User: The target is a pentapeptide repeats family protein from Carnobacteriaceae, and the binder is a nanobody, numbered straight along its chain.

Target sequence: MKPIKKELPRIPKQLILADFDEIEDEAFYENCLFENCTLSNRQLDKVCFKHSRFINVTFENMTFHQLELLDVEFHKCNISNTEMIGVILHRSLLKGSKFVGCNFSEGMVLDTSFEDCFGNYSFFSYTTFKRVVFEATSLIESDFFEVKWQKLQFDQCNLDGANFMNTDLRGLDFSTSTFEKIALSFDLLKGCTINPQQSLVLVAALGVNIS

Starting nanobody: QVQLQESGGGLVMTGGSLRLSCAVSGRTDIINTYAWFRQAPGKEREFVSGMNLRSGSTYSADSVKDRFTISRDKTKNTVYLQMNSLKPEDTAVYYCAASRYSSDDLISNEDLYQYWGQGTQVTVSS

Here is the predicted structure of the unmutated complex.
């Protein structure tokens, strides 16, 4: 599987230690380090984080409207069950992090990597991806319904039970990933790359008996 | 859900002026940035000028700086590009674009624009 050439996060060497104590709607955080802190029980509108790093950060019961994340890194974070419909995520990295049940629907995700993450039950429906990599990431029962994409890669991911209905699969490569079941539109499958074991899964999904 | 329609293109002599219009309709409440891009024959599409509605700032490519001005009439939901002192190298199809992106520092990055018009031709003759 060929690496995707994409832009990387632009984070300065010197970051200002910050917290969420005074966070409010339309907040702009730039060049910040958020470390070992929690943001809980808020609904925030038009918050922007840029050129910043989150280390061991937890989001609990959070809703973001029009969240913008530019040049950010999440390391060892837990943003599970966070609502962020319409999020913009650009030149970013999530590494060693959890986004279980996180809602990225209607998002715009560009030049972004998800590495060594746990994102089971996450939602990416109606999201646009451009130059995006999911690597060594669990995406069990995740939702990629009606996604638009250019250069999207799943490398060594668990996609068991994932939903790709109404998503064009031409040029998408599942061959290094795993699934025992997957939802997809067969009329959009032409040009998709799979391994031999996966071909058996897809044929069985058509109702063919395999002996 | 956001529609953009350019108008005002045409043929103009070197040194002349032209004003392009971009009528915006649909869910405009989610738009934070407007821009004009252009594409000359055989060339890649390039940024011309943009405006950030959140900051109020405008930006122009060096090649058109001081000659082209982006503006907006909120009442008419229309974005304009005033083009003065036109040169043959300004000949291109001009596109209006809109983005949900609200930060200033990537306003020239066409990848951040979700909504595009069909384009209007500008031809500058010598």
């Amino acid at each position: 599987m060929k690496p995707i050439k994409k832009e990387l996060p632009r984070i300065p060497k010197q970051l200002i230690l910050a917290d969420f104590d005074e966070i409010e709607d339309e907040a702009f955080y730039e060049n910040c380090l958020f470390e070992n802190c929690t943001l809980s029980n808020r609904q925030l509108d038009k918050v922007c984080f840029k050129h910043s790093r989150f280390i061991n950060v937890t989001f609990e019961n959070m809703t973001f409207h029009q969240l913008e994340l530019l040049d950010v890194e999440f390391h060892k974070c837990n943003i599970s069950n966070t609502e962020m419909i319409g999020v913009i995520l650009h030149r970013s990295l999530l590494k060693g992090s959890k986004f279980v049940g996180c809602n990225f629907s209607e998002g715009m995700v560009l030049d972004t990597s998800f590495e060594d993450c746990f994102g089971n039950y996450s939602f990416f429906s109606y999201t646009t991806f451009k130059r995006v990599v999911f690597e060594a990431t669990s995406l069990i029962e995740s939702d990629f319904f009606e996604v638009k994409w250019q250069k999207l890669q799943f490398d060594q991911c668990n996609l068991d039970g994932a939903n790709f209905m109404n998503t064009d699969l031409r040029g998408l490569d599942f061959s290094t990933s795993t699934f025992e079941k997957i939802a997809l539109s067969f009329d959009l499958l032409k040009g998709c790359t799979i391994n031999p074991q996966q071909s058996l899964v897809l044929v069985a999904a058509l109702g063919v008996n395999i002996s | 859900q956001v529609q953009l329609q350019e108008s005002g293109g045409g043929l103009v002599m070197t040194g002349g002026s032209l004003r392009l219009s971009c009528a915006v309709s649909g869910r405009t409440d989610i738009i934070n940035t407007y821009a004009w891009f252009r594409q000359a024959p055989g060339k890649e599409r390039e940024f011309v000028s943009g405006m950030n509605l959140r900051s109020g700032s405008t930006y122009s490519a060096d090649s058109v700086k001081d000659r082209f001005t982006i503006s907006r009439d909120k009442t008419k939901n229309t974005v304009y590009l005033q083009m003065n002192s036109l040169k043959p190298e300004d000949t291109a199809v001009y596109y209006c674009a809109a983005s949900r992106y609200s930060s200033d520092d990537l306003i020239s990055n066409e990848d951040l624009y979700q909504y595009w018009g069909q384009g209007t031709q500008v031809t500058v003759s010598s």

Everything here is computed: the structures are models, and each verdict comes from a structure prediction model's view of the interface, not from an assay.

The first variant joins two substitutions, N32R/D105I. N32, in the nanobody's CDR1, has no steady contact with the target, while D105, in CDR3, forms a salt bridge with the target's K50. How does it fare?

Advisor: It scores far below the starting design, which remains the best design so far. The model finds no reliable placement for this variant, so no new contacts can be read. Isoleucine cannot pair with the charge on K50, which may be part of the problem, but N32R came along too and the two effects cannot be separated.

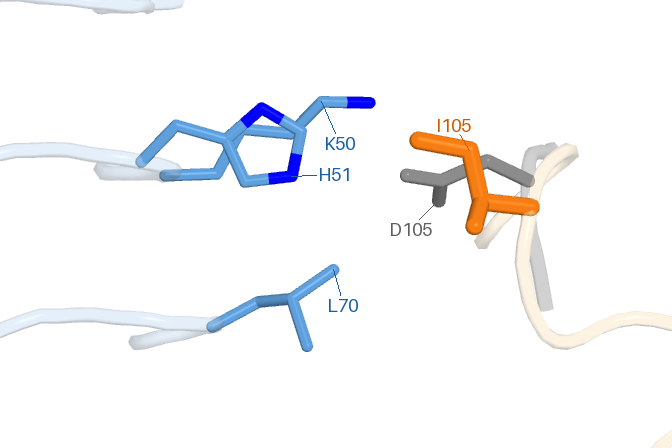
D105I beside the target's K50, H51 and L70, with the old side chain in gray, the new one in orange and target residues in blue, laid onto the earlier design's pose. Dashes in these pictures mark polar contacts in a single prediction; the discussion ignores those that don't recur across predictions.

User: Next is S102D/Q114N, both in CDR3. S102 hydrogen-bonds to the target's E68 through both its backbone and its side chain, and Q114 packs against the target's M108. What happens?

Advisor: This pair is predicted to be strongly damaging, and the starting design stays in place. Again the modelled pose is too uncertain to show what the new residues touch. One likely factor is that S102D sets a negative charge near E68, which is negative itself. Q114N may also contribute, and this variant can't tell us how much.

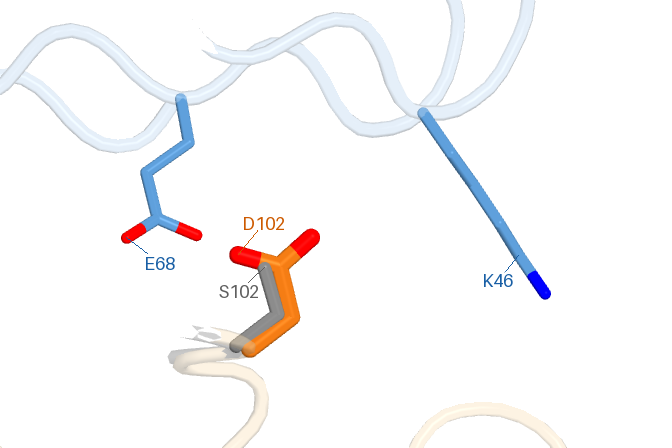
S102D near the target's K46 and E68, laid onto the earlier design's pose.

User: What about Q114K alone? The glutamine it replaces rests against M108.

Advisor: The calculation strongly disfavors it, so Q114 is kept. With no dependable pose, the contacts offer no explanation. The substitution does add a positive charge, and that may be unwelcome in this part of the interface.

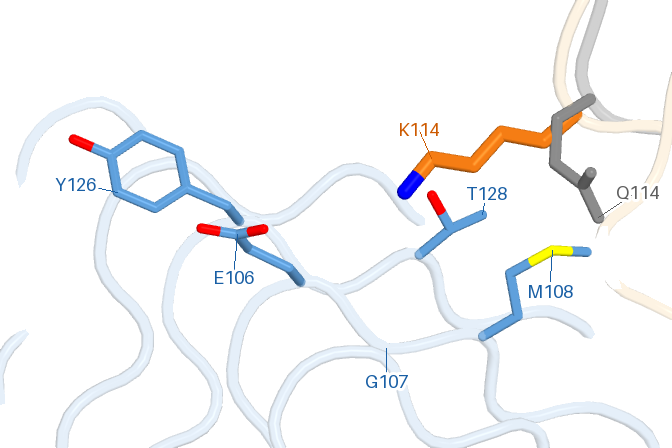
Q114K with the target's E106, G107, M108, Y126 and T128.

User: D105G is also a single substitution. It removes the side chain that pairs with K50. Does the design suffer?

Advisor: Yes, it scores below the best design so far, and D105 stays. The interface is no longer modelled with confidence. Glycine has no side chain with which to answer the charge on K50, so losing that salt bridge is a plausible cause.

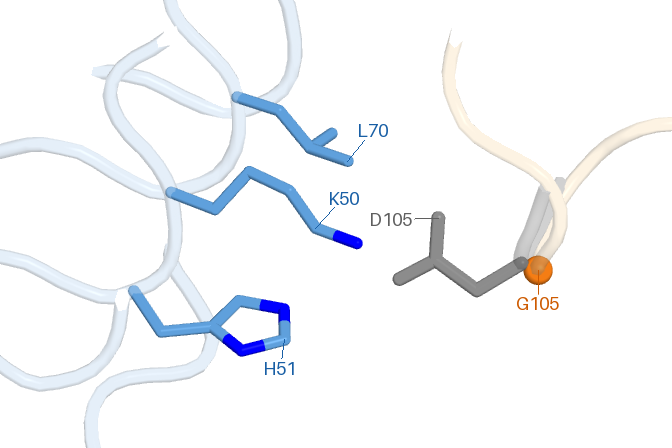
D105G facing the target's K50, H51 and L70.

User: Now R54D/L106W. R54, in CDR2, uses its side chain to hydrogen-bond to the backbone of the target's E26. L106, in CDR3, packs against the target's L70 and R91. What does the prediction say?

Advisor: The complex is predicted to be greatly destabilized, and neither substitution is carried forward. The model gives no trustworthy view of the new contacts. R54D swaps a positive charge for a negative one close to the acidic E26, which could hurt, but the bulky tryptophan at 106 might be just as responsible.

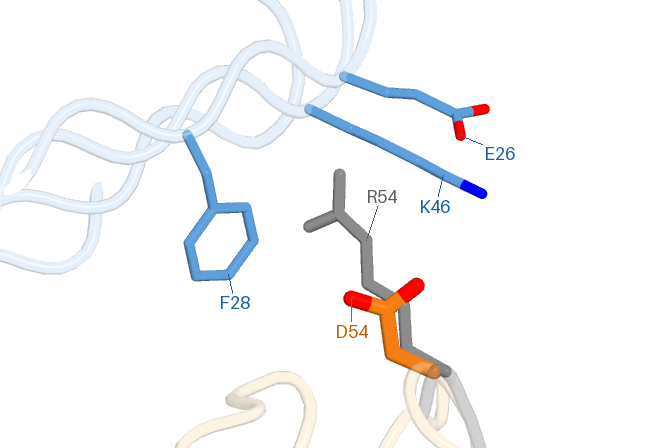
R54D near the target's E26, F28 and K46, laid onto the earlier design's pose.

User: Take position 54 by itself, then: R54Y puts an aromatic ring where the arginine reaches E26. Is that tolerated?

Advisor: No, the modelled interaction gets weaker, though the drop is smaller than for the previous variant. R54 remains. The pose is again unclear, but tyrosine lacks arginine's positive charge, which probably suits the surroundings of E26.

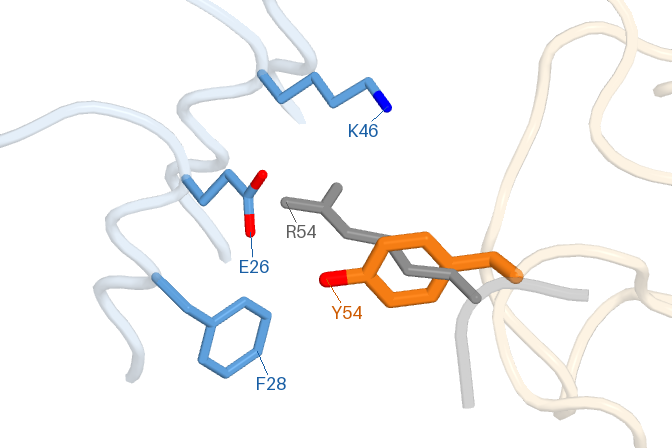
R54Y with the target's E26, F28 and K46.

User: And R54E? It keeps a long, charged side chain at the same spot but reverses the sign.

Advisor: R54E is predicted to be highly damaging, and the arginine is retained. No settled binding pose emerges. Like charges repel, so a glutamate close to E26 is a reasonable suspect, and length alone evidently does not make up for the change of sign.

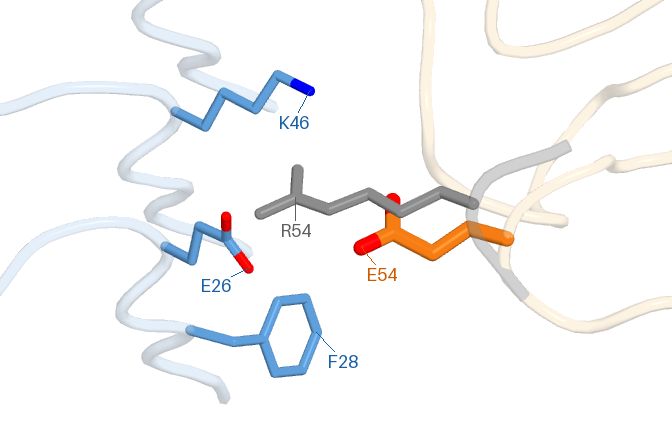
R54E with the target's E26, F28 and K46.

User: R54K/D105F keeps the positive charge at 54 while replacing the aspartate that pairs with K50 by a large aromatic residue. Where does that land?

Advisor: Below the best design so far, by a plain margin, so both original residues stay. The new contacts can't be read with any confidence. Phenylalanine cannot form the salt bridge with K50, which may account for some of the loss. Whether lysine is acceptable at 54 remains open, because it was not tried alone.

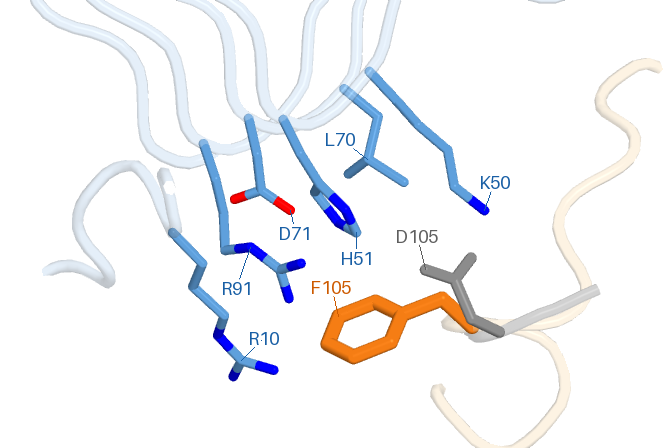
D105F among the target's R10, K50, H51, L70, D71 and R91, laid onto the earlier design's pose.

User: Back to position 114, with Q114E. The glutamine packs on M108, and the glutamate is nearly the same size but negatively charged. What changes?

Advisor: This substitution is favored by the calculation, and Q114E becomes part of the new best design so far. E114 still packs on M108, and elsewhere R54 now also packs on the target's K46. These contacts do not really explain the gain. Since lysine scores so poorly here, a preference for negative charge is a fair inference, although no charged partner for E114 appears in the model.

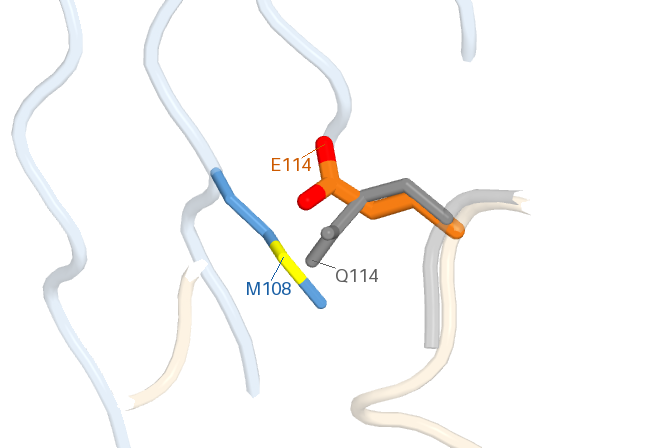
Q114E against the target's M108.

User: With E114 in place, consider L112D. L112 is a CDR3 leucine packed on the target's H90. Can an acidic residue take over?

Advisor: It is predicted to destabilize the complex, so L112 stays. D112 does hydrogen-bond to H90, and the neighboring L106 picks up packing on the same histidine. That evidently doesn't compensate, perhaps because the shorter, charged aspartate gives up leucine's greasy surface.

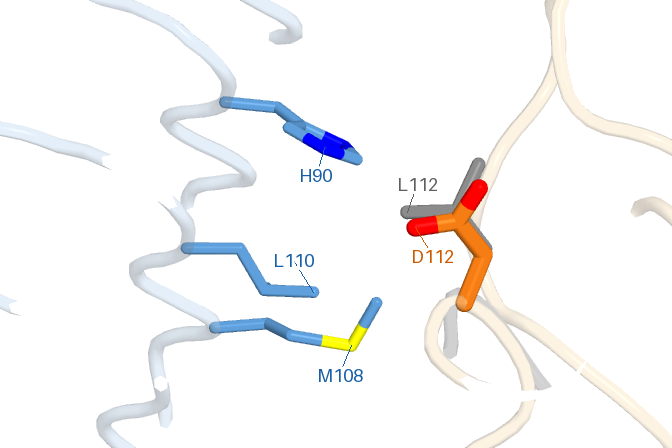
L112D near the target's H90, M108 and L110.

User: Y101H comes next. Y101, in CDR3, packs on the target's E68, L70 and I88. Does histidine do as well?

Advisor: Roughly as well: the score hardly moves, and with no clear gain the substitution isn't adopted. H101 makes only slight contact with E68 and I88 and loses L70, while L106 gains packing on H90. That gain may offset the weaker contact at 101, so the full tyrosine ring does not look essential.

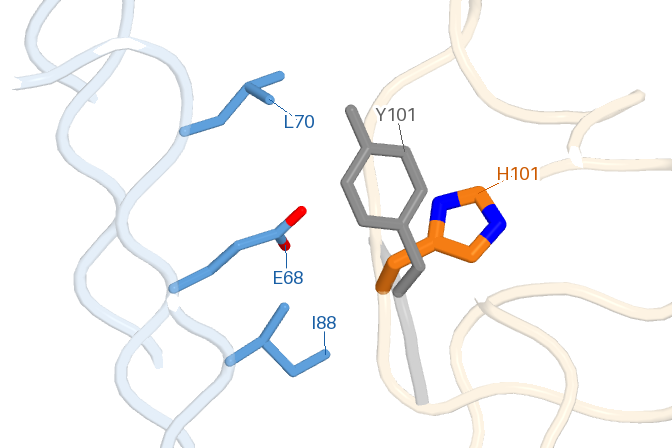
Y101H beside the target's E68, L70 and I88.

User: Y101V/S103T alters two CDR3 residues together. Y101 makes the contacts just described, and S103 hydrogen-bonds to E68 in the current model. What is the verdict?

Advisor: The pair scores above the best design so far and replaces it, so V101 and T103 are both carried forward with E114. V101 packs on I88 alone, T103 packs on L70, and D111 adds a backbone hydrogen bond to the target's K130. Valine and threonine both offer a compact, partly greasy surface that suits I88 and L70. The two were not tested apart, so the credit is shared.

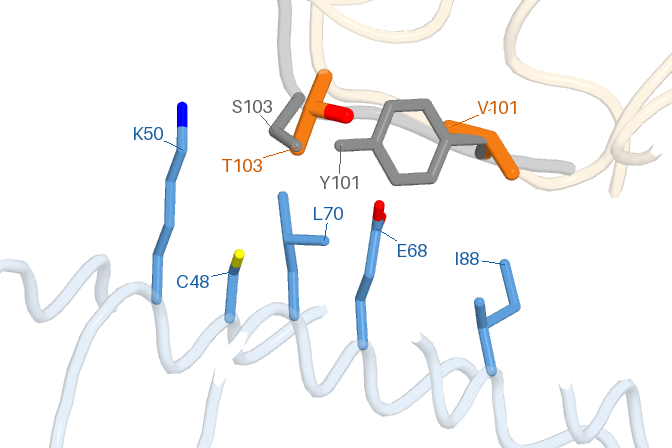
Y101V and S103T with the target's C48, K50, E68, L70 and I88.

User: On that design, D105L again replaces the aspartate that pairs with K50, this time with a greasy residue. Does it help?

Advisor: It does not; the modelled interaction gets weaker and D105 is kept. Here the new contacts are visible: L105 packs on K50 but has no salt bridge, and L112 loses its packing on M108. Leucine can touch the lysine without answering its charge, which probably explains part of the decline.

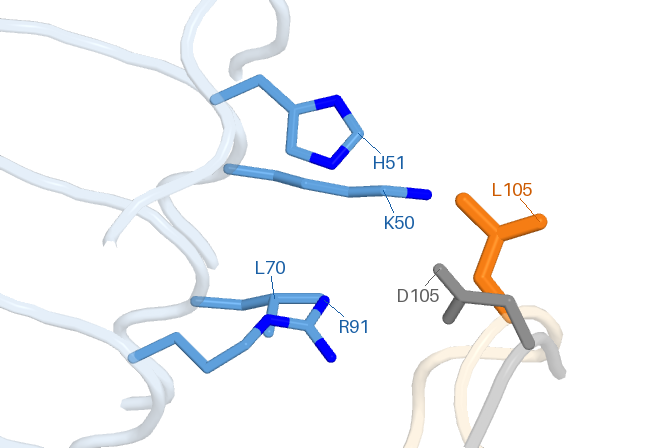
D105L with the target's K50, H51, L70 and R91.

User: One position along, L106D makes the opposite kind of exchange. L106 packs on the target's L70 and H90. What does an aspartate do there?

Advisor: It is predicted to be highly advantageous, a large step up, and D106 joins the new best design so far. D106 still packs on H90 and forms a salt bridge with R91. Around it, T103 gains a backbone hydrogen bond to E68 and packing on that residue, and D105 now packs on L70. The likeliest reason is charge: a negative side chain suits R91 better than leucine can.

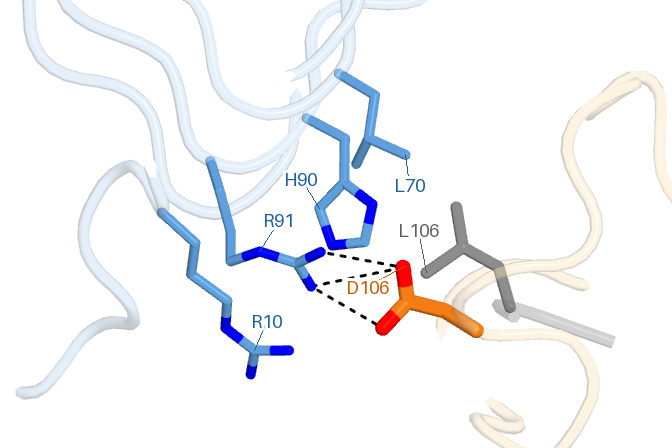
L106D near the target's R10, L70, H90 and R91.

User: I30V/D106T tests that position again. I30, in CDR1, only grazes the target's Q66, while D106 packs on H90 and pairs with R91. Does threonine hold up?

Advisor: The variant is disfavored, and the best design so far is unchanged. V30 grazes Q66 just as I30 did. T106 packs on L70 and H90 but has no salt bridge with R91, and D105 no longer packs on L70. The lost charge pairing is the more likely cause, though the two substitutions were made together.

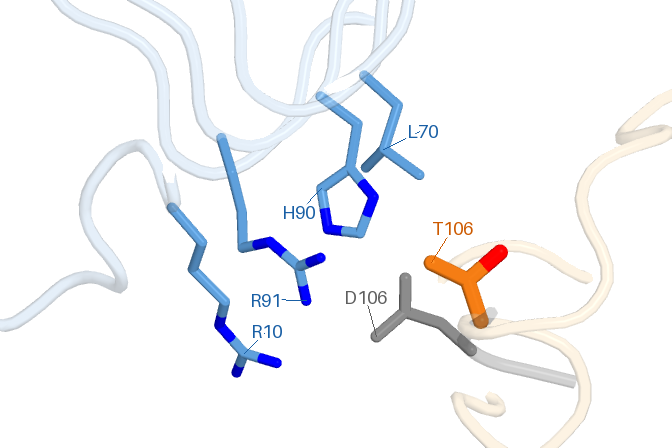
D106T with the target's R10, L70, H90 and R91.

User: What about D105N, which is close to aspartate in shape but carries no charge? D105 currently packs on K50 and L70 and has its salt bridge with K50.

Advisor: D105N is predicted to be tolerated, with a score about level with the best design so far, so D105 simply stays. N105 hydrogen-bonds to K50 and still packs on L70. A polar side chain that keeps hold of the lysine may be enough here, even without a full charge.

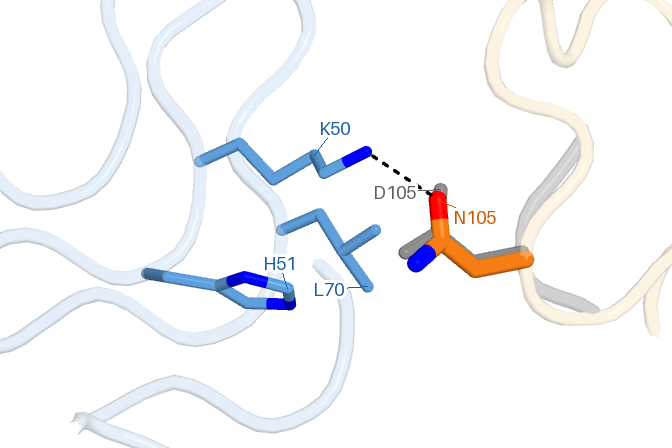
D105N beside the target's K50, H51 and L70.

User: D106G strips the side chain from position 106, and with it the packing on H90 and the salt bridge with R91. How does the calculation respond?

Advisor: It places the variant below the best design so far, and D106 is kept. G106 has no steady contact with the target. D105 forms a salt bridge with R91 instead, but it also lies close to the target's D71, which has the same charge. The neighbor therefore seems to be only a partial substitute for D106.

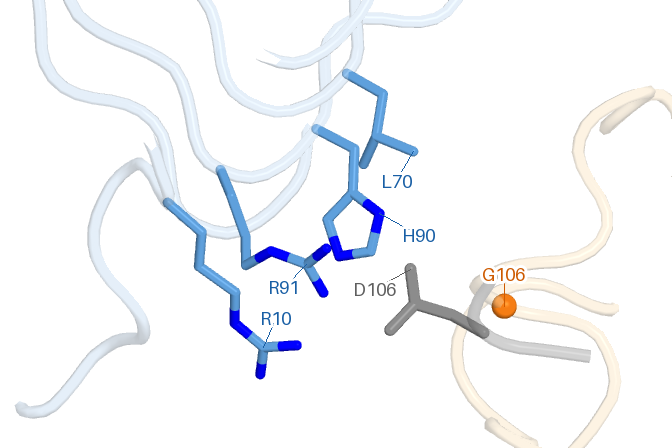
D106G with the target's R10, L70, H90 and R91.

User: Then R54N/L112F. R54 hydrogen-bonds to the backbone of E26 and K46, and L112 packs on H90 and L110. Can both be exchanged?

Advisor: That combination is predicted to be severely damaging, and neither substitution is kept. N54 loses steady contact with the target, whereas F112 still packs on H90 and L110. T103 also loses its hydrogen bonds to E68 and its packing there. Asparagine is shorter than arginine and uncharged, so the loss at 54 is a plausible cause, but the larger ring at 112 cannot be cleared.

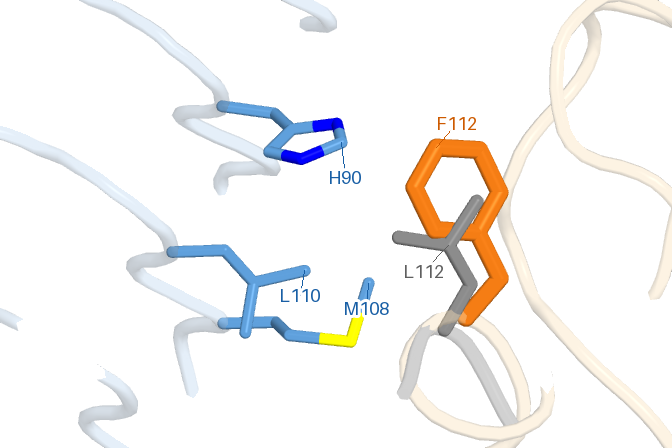
L112F with the target's H90, M108 and L110.

User: Which design stands at the end, and what does it carry?

Advisor: The overall best is the variant reached with L106D. Relative to the start it carries Y101V, S103T, L106D and Q114E, and it is predicted to be far better than the starting design.

Final nanobody: QVQLQESGGGLVMTGGSLRLSCAVSGRTDIINTYAWFRQAPGKEREFVSGMNLRSGSTYSADSVKDRFTISRDKTKNTVYLQMNSLKPEDTAVYYCAASRVSTDDDISNEDLYEYWGQGTQVTVSS

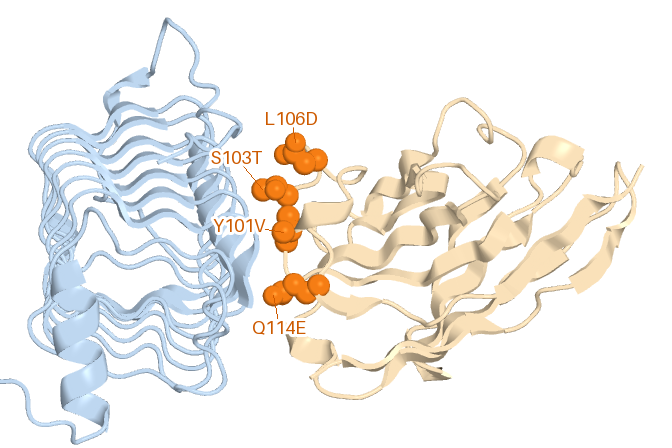
The whole modelled complex, with the target in pale blue, the nanobody in pale orange and the substituted side chains as orange spheres.

User: So what does this target want from a binder?

Advisor: The predictions favor a CDR3 that matches the target's positive charges and fills its greasy patches, with one CDR2 arginine in support.

Charge matters most clearly at 105 and 106. Near K50, position 105 favors aspartate, with asparagine about equal; glycine and leucine both score lower, and isoleucine and phenylalanine appear only in losing pairs. At 106, beside H90 and R91, aspartate is predicted to be much better than leucine and better than glycine. Threonine also falls short, though it was tried alongside I30V. At 114, glutamate is favored over glutamine and lysine is best avoided, even though the contacts with M108 don't show why.

Position 54 favors arginine near E26 and K46. Tyrosine and glutamate each lose on their own, so avoid negative charge there; lysine remains unresolved.

Greasy or compact side chains suit other spots. Leucine at 112 packs on H90 and L110, and aspartate is a poor replacement, while phenylalanine is untested alone. Valine at 101 and threonine at 103 work as a pair against I88, L70 and E68, with their separate shares unknown. Serine at 102 hydrogen-bonds to E68, and an acidic residue there is a risk, though that too was seen only in a pair.

R100 and D111 were never varied. In the final model R100 hydrogen-bonds to the backbone of E106, and D111 engages K130 and R131, so keeping both is the cautious choice.